Scientist: The target is DNA polymerase III subunit psi from Agarivorans: MMIDKQARQYLQEMDIDVWLKRATPVSKTLRASQSWPLVLIIEPAVLEQHLALFKGIVAAMKLEWADIHICSAAHFPEAIDSWVLWADPLNTAPKHSKILFCDPQQLASDKQAKRILWQQICAQILKQA

The starting design is a 63-residue minibinder: SYLPLMQMELSDEELEIVVIMFFRKMNKLKKNSKEWKEILQVLLYFYLFYGRNKVEKYKRLHN

Predicted structure:
């Protein structure tokens, strides 16, 4: 499947290259700076119910699932400069300049909610590349 | 422009055809050309709208 493998490599390499070039080469593994490309705020049970949906959303942002930080609202990390996807409509989000909101149940059942989220991703995340 | 495709809801059969066509076309285009970027944007939209697993499934079914 040479064509499929080649195209898959393009998408994966593009997502990593574009994000890493914009994120400035700071060590992403270290204790001093929390510089994830995205912080996803979601309850574990809700994520489990919608895993395929959120893997699609992260891929649409040109990001790898393994590189993002996932936590609940109660464990929201302080003093970060990352984009935040707040997928917890039951809890009030803190003030954060780089934040997008979604309701997982609405996204799963409402095609227009998906299109609206795509427009926000394009305007806020992909265009700022 | 491929923007009308993002306003449509494709059946599984239609999505398969379009995904195969787009990956094959991207492979023939110069990386980062205008058309290459337009196709990439549609495929990223498809990941969100139809789910990553379904789009990746159709990539793998070719040949």
């Amino acid at each position: 499947m040479m064509i499929d493998k080649q195209a898959r490599q393009y998408l994966q390499e593009m997502d990593i290259d574009v994000w890493l070039k914009r994120a400035t080469p700071v060590s992403k593994t270290l204790r001093a700076s929390q510089s994830w490309p995205l912080v996803l705020i979601i309850e574990p049970a809700v994520l489990e119910q919608h895993l395929a949906l959120f893997k699609g959303i992260v891929a649409a942002m040109k990001l790898e699932w393994a590189d993002i930080h996932i936590c609940s609202a109660a464990h929201f990390p302080e003093a970060i400069d990352s984009w935040v996807l707040w997928a917890d409509p039951l809890n009030t989000a803190p003030k954060h300049s780089k934040i997008l909101f979604c309701d997982p149940q609405q996204l799963a059942s409402d095609k227009q909610a998906k299109r609206i989220l795509w427009q926000q991703i394009c305007a806020q995340i992909l265009k700022q590349a | 422009s491929y923007l009308p495709l993002m306003q449509m809801e494709l059946s599984d059969e239609e999505l398969e055809i379009v995904v195969i066509m787009f990956f094959r076309k991207m492979n023939k285009l110069k990386k980062n050309s205008k058309e290459w970027k337009e196709i990439l944007q549609v495929l990223l939209y498809f990941y969100l709208f139809y789910g990553r697993n379904k789009v990746e499934k159709y990539k793998r079914l070719h040949n």

How does it sit on the target?

Colleague: Every structure and outcome here comes from computational prediction, with nothing measured in a lab. The binder mainly uses helix 3. Its Gln41, Leu44, Tyr45 and Leu48 gather around target Trp118, joined by Met6 from helix 1. Binder Tyr47 rests on target Ala59, and binder Phe49 lies against target Lys111, Lys114 and Arg115. Binder Glu9 forms a salt bridge with target Lys111, while binder Arg52 meets target Lys55.

Scientist: With that as the parent, what does Q41F do?

Colleague: It is expected to hurt badly. Binder Gln41 lies against target Trp118, and with phenylalanine there the binder cannot be placed reliably. A ring beside tryptophan is chemically reasonable, so the contacts don't explain the loss.

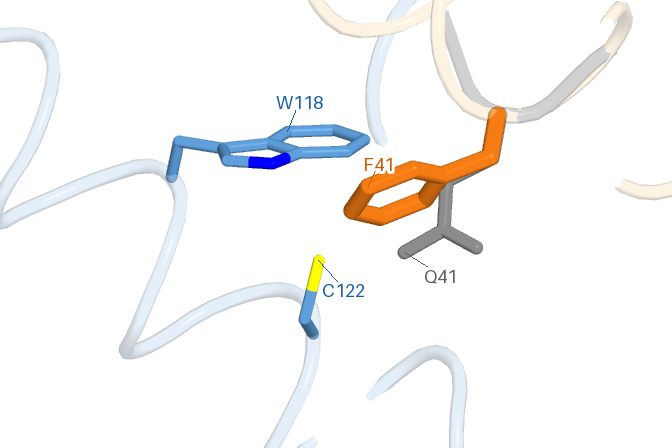
Q41F overlaid on the parent's pose near target Trp118 and Cys122, with the old side chain gray, the new one orange and target residues blue. In every panel, a dashed line is a polar contact in that particular model; some don't hold up in repeat predictions, and the text doesn't count them.

Scientist: What about Y47V+R60E?

Colleague: The modelled interaction gets much weaker. In the parent, Tyr47 covers target Ala59, while Arg60 in helix 4 has no steady partner. Shrinking one and reversing the other's charge leaves no dependable pose, and this design alone can't apportion the blame.

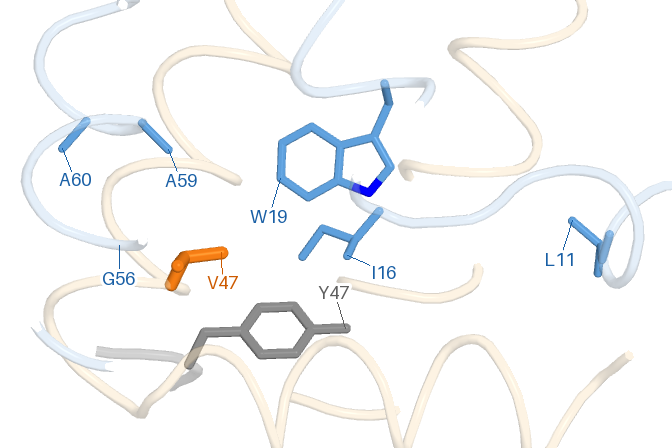
Y47V with target residues including Trp19, Gly56, Ala59 and Ala60.

Scientist: And F49Y?

Colleague: That is predicted to be strongly deleterious. Binder Phe49 sits against target Lys111, Lys114 and Arg115, and its backbone hydrogen-bonds to that Lys114. With tyrosine the placement becomes uncertain. Perhaps the added hydroxyl fits poorly among the hydrocarbon stems of those side chains.

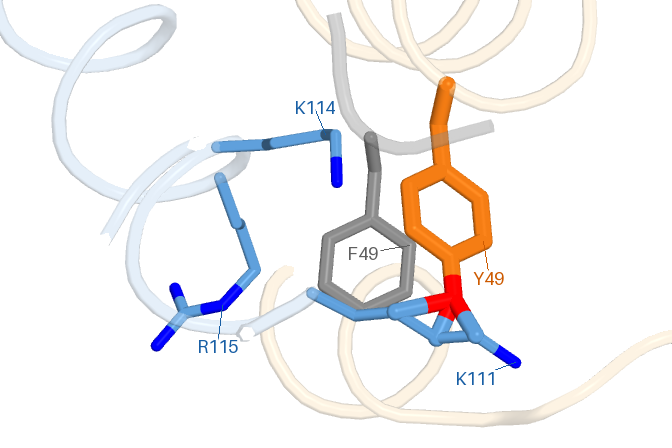
F49Y with target Lys111, Lys114 and Arg115.

Scientist: How does Y47V fare alone?

Colleague: It is expected to hurt. No trustworthy pose emerges even with binder Arg60 intact. Valine is short and less suited to helices, so it may fail to cover target Ala59 as the tyrosine ring does.

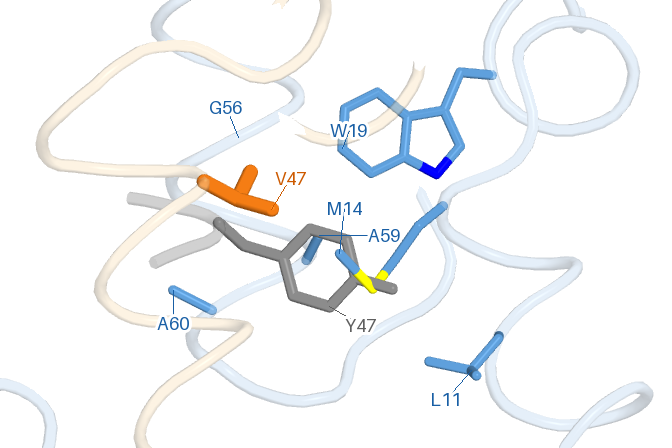
Y47V with target residues including Met14, Gly56, Ala59 and Ala60.

Scientist: What happens with K59Q?

Colleague: The modelled interaction weakens sharply. Binder Lys59, in helix 4, makes no lasting target contact, yet removing its charge leaves the pose unresolved. The contacts offer no explanation.

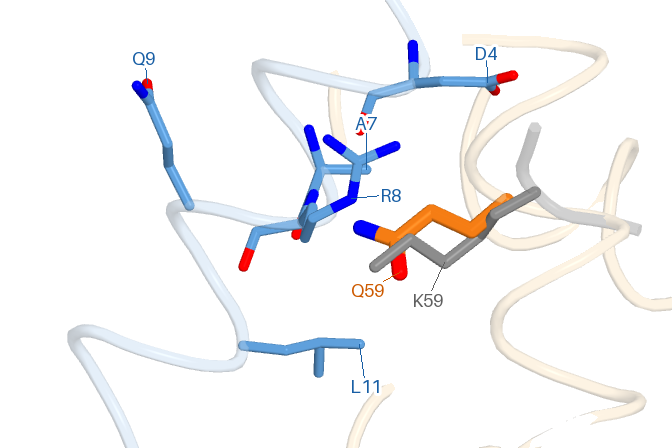
K59Q overlaid on the parent's pose, with target residues including Asp4, Ala7 and Arg8.

Scientist: And L44H?

Colleague: It is predicted to be highly deleterious. Binder Leu44 nestles against target Ala60, Lys62 and Trp118, whereas the histidine design has no reliable placement. That patch probably prefers a nonpolar side chain to a polar ring.

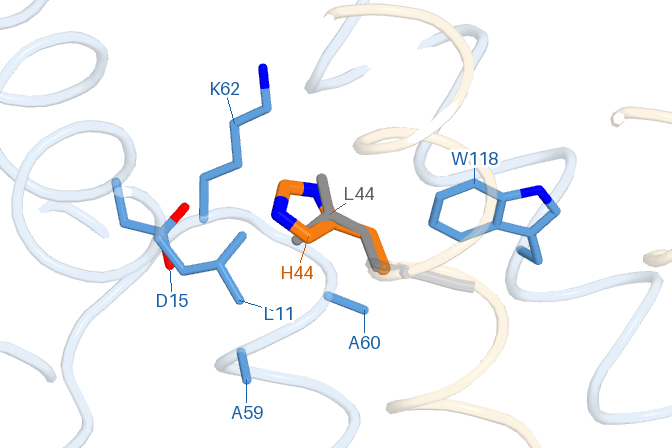
L44H overlaid on the parent's pose, with target residues including Ala60, Lys62 and Trp118.

Scientist: What does Q7N do?

Colleague: This change is expected to help, and the design becomes the parent. Binder residue 7, in helix 1, only grazes target Arg115 as either glutamine or asparagine, so the contacts don't show why the shorter amide is favored.

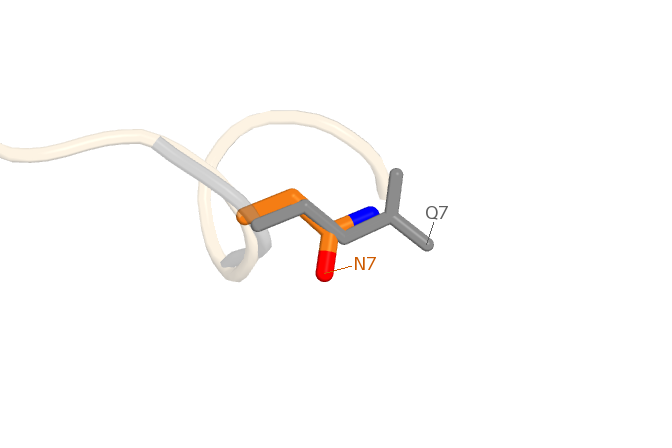
Q7N, with no target residue near enough to draw.

Scientist: On that parent, what about Q41L+Y47T?

Colleague: The modelled interaction gets far weaker. The parent's Gln41 touches target Trp118 and Gln128, and its Tyr47 touches target Ala59, but the new design has no convincing pose. Losing the tyrosine ring may contribute, as with Y47V, though neither change is isolated here.

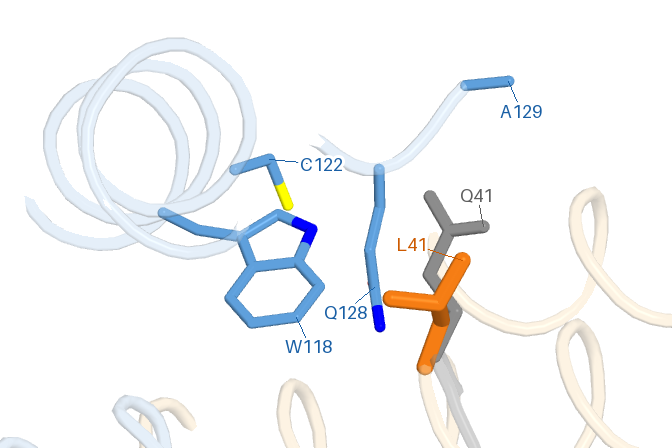
Q41L overlaid on the parent's pose, with target Trp118, Cys122, Gln128 and Ala129.

Scientist: How about L48M?

Colleague: It is expected to hurt a great deal. Binder Leu48 sits at the center of the interface, among target Ile57, Ala60, Lys114, Leu117 and Trp118. Methionine is also hydrophobic, yet leaves the placement in doubt, suggesting that leucine's branched shape matters.

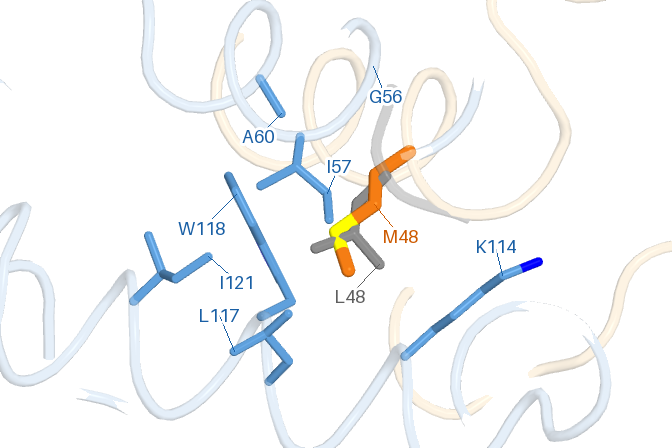
L48M with target residues including Ile57, Ala60, Leu117 and Trp118.

Scientist: And L48Y+R52L?

Colleague: The pair is predicted to be deleterious, and the binder sits differently. Its Tyr48 meets target Leu53, Gly56, Ile57 and Lys114, hydrogen-bonding with that lysine, but gives up leucine's contacts with target Ala60, Leu117 and Trp118. Binder residue 52, in helix 4, leaves target Lys55 and Ala59 and just brushes target Leu20. The new bonds apparently don't repay the lost packing, though either change could be responsible.

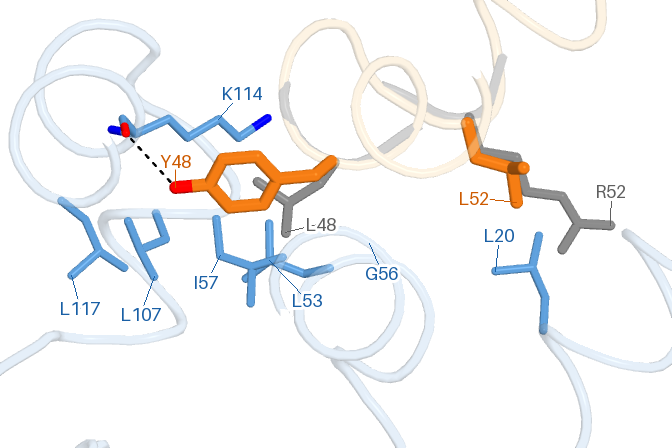
L48Y+R52L with the parent overlaid on the new pose, near target residues including Leu20, Leu53, Ile57 and Lys114.

Scientist: What does L40E do?

Colleague: The modelled interaction gets much stronger, making this the new parent. Binder Leu40, in helix 3, hardly reaches target Lys62, whereas glutamate lies against it and forms a salt bridge. The gain probably comes from giving that positive charge a partner.

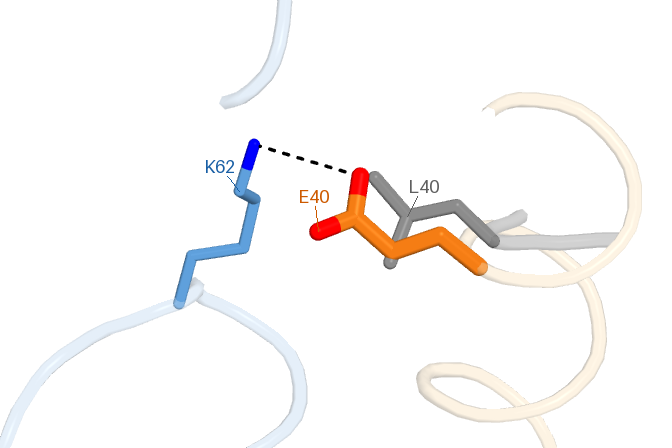
L40E with target Lys62.

Scientist: And L44R?

Colleague: It is expected to hurt severely. Like leucine, binder Arg44 touches target Ala60, Lys62 and Trp118, but the pose shifts. Together with L44H, this suggests that polar side chains suit the patch poorly, and arginine may also repel the target lysine.

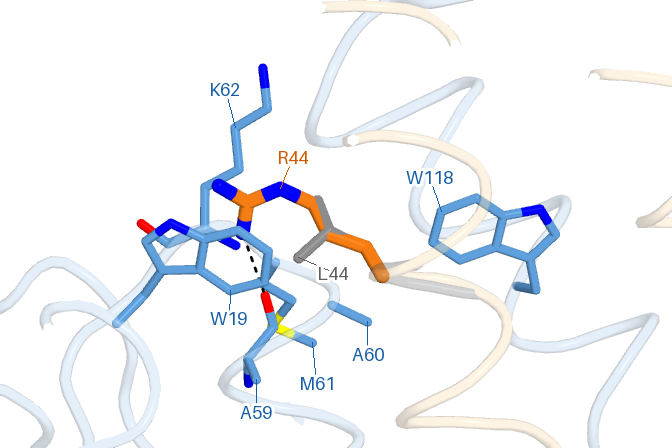
L44R with the parent overlaid on the new pose, near target residues including Ala60, Lys62 and Trp118.

Scientist: What about L48H?

Colleague: The predicted effect is strongly deleterious. The parent's Leu48 contacts target Ile57, Lys114, Leu117 and Trp118, and histidine yields no credible arrangement. A flat, polar ring is probably a poor substitute in this largely hydrophobic pocket.

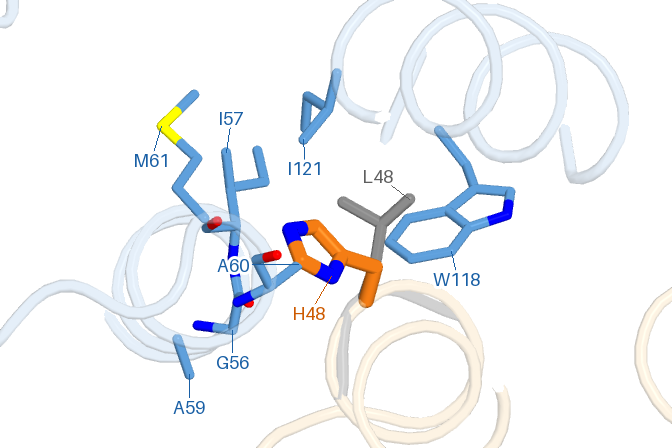
L48H overlaid on the parent's pose, with target residues including Ile57, Ala60, Trp118 and Ile121.

Scientist: How does Q41F+R52Y fare?

Colleague: It is predicted to be beneficial, and both changes pass into the parent. Binder Phe41 keeps glutamine's contacts with target Trp118 and Gln128 and adds target Cys122. Binder Tyr52 lies on target Lys55, as arginine does, and gains a backbone-to-backbone hydrogen bond with target Ala52. Neither change can take the credit alone. Since Q41F is expected to hurt the starting design badly, its effect may depend on the surrounding sequence.

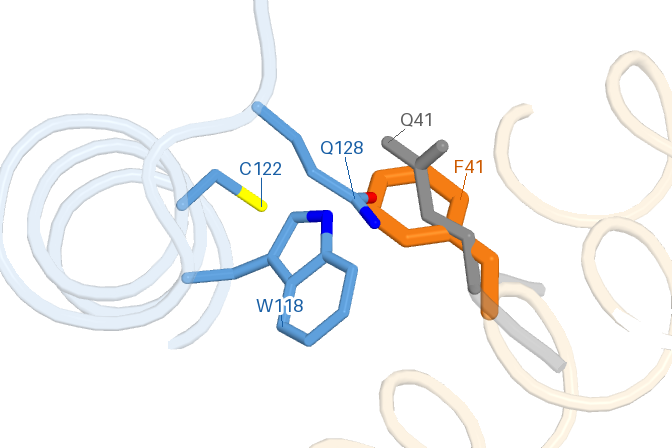
Q41F with target Trp118, Cys122 and Gln128.

Scientist: What does F41H do from there?

Colleague: It is predicted to be neutral, so the parent keeps Phe41. Histidine stays against target Trp118, loses target Cys122 and hydrogen-bonds to target Gln128. That bond may offset the reduced packing.

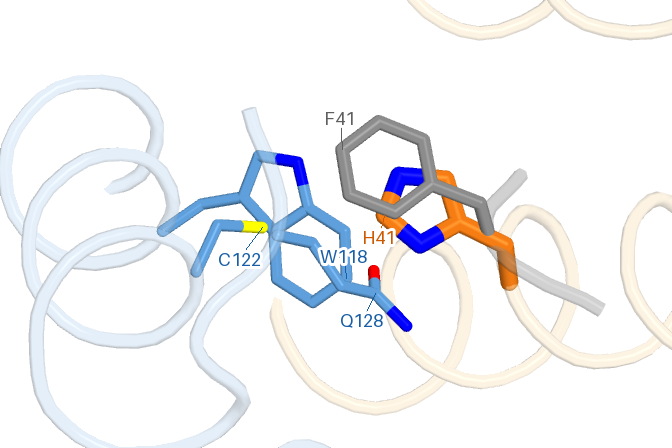
F41H with target Trp118, Cys122 and Gln128.

Scientist: And M8K?

Colleague: The modelled interaction stays about the same, and the change isn't kept. This binder loop residue only skims target Arg115 as methionine or lysine, probably too lightly for the charge to matter.

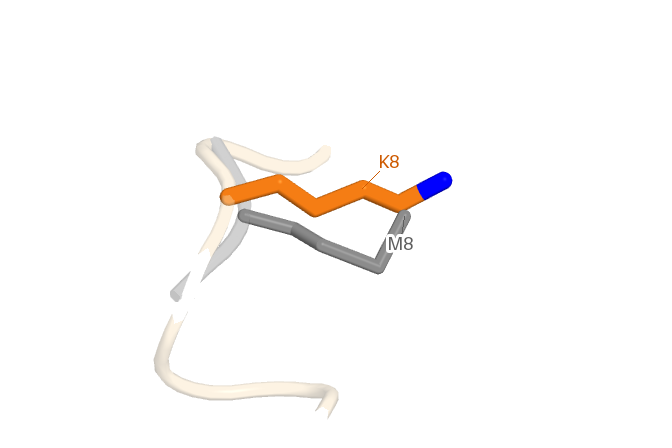
M8K, with no target residue near enough to draw.

Scientist: What about E9D?

Colleague: It is expected to make little difference, so the parent retains Glu9. From the binder's loop, either acid contacts target Lys111 and forms the salt bridge, suggesting that charge matters more than length.

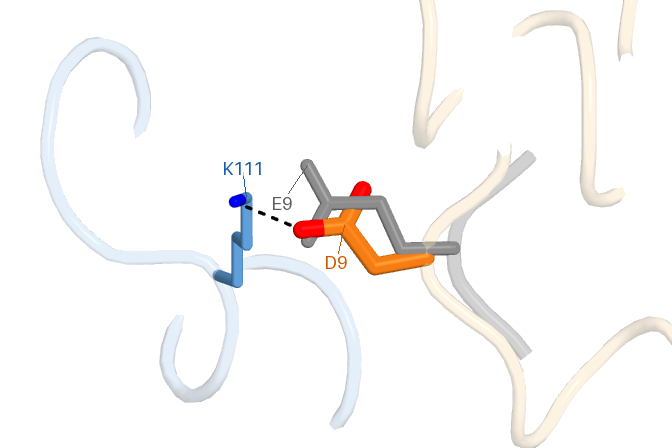
E9D with target Lys111.

Scientist: And E9D+F49W?

Colleague: Together they are predicted to be neutral, and the parent stands. Binder Asp9 keeps the salt bridge to target Lys111 with less packing. Binder Trp49 preserves phenylalanine's contacts with target Lys111, Lys114 and Arg115, including the backbone hydrogen bond. Elsewhere, binder Leu44 gains target Leu126 while binder Leu48 loses target Leu117, possibly an even trade.

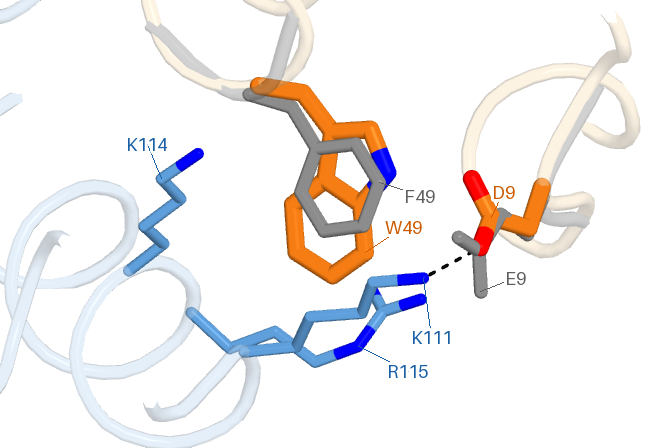
E9D+F49W with target Lys111, Lys114 and Arg115.

Scientist: Which design is best overall?

Colleague: The one carrying Q7N+L40E+Q41F+R52Y: SYLPLMNMELSDEELEIVVIMFFRKMNKLKKNSKEWKEIEFVLLYFYLFYGYNKVEKYKRLHN

Its modelled interaction is much stronger than the starting design's, and its interface is predicted with confidence.

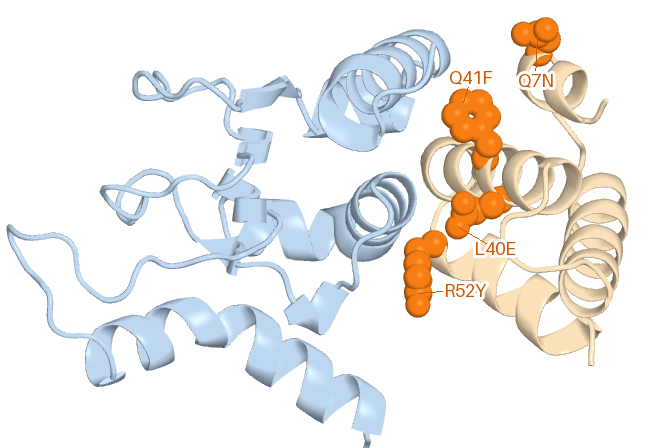
The whole final complex, with the target pale blue, the binder pale orange and side chains that differ from the start as orange spheres.

Scientist: So what does this target want from a binder?

Colleague: The predictions favor a helix with a hydrophobic face against target Trp118 and the neighboring Ile57, Ala60 and Leu117. On the binder, that means leucines at 44 and 48, flanked by Tyr45 on target Trp118 and Tyr47 over target Gly56 and Ala59. Binder position 49 suits phenylalanine against the target's basic side chains, with tryptophan tolerated alongside Asp9.

Around that core, they favor acids facing lysines: binder Glu40 for target Lys62, and glutamate or aspartate at binder position 9 for target Lys111. Binder Asn7 is preferred for unclear reasons. With Asn7 and Glu40 in place, the binder does well with phenylalanine or histidine at 41 together with Tyr52.

The predictions argue against polar or positive residues at binder position 44, replacing its Leu48 even with methionine, shrinking its Tyr47, or putting tyrosine at 49. They also favor keeping binder Lys59, although it has no steady contact with the target.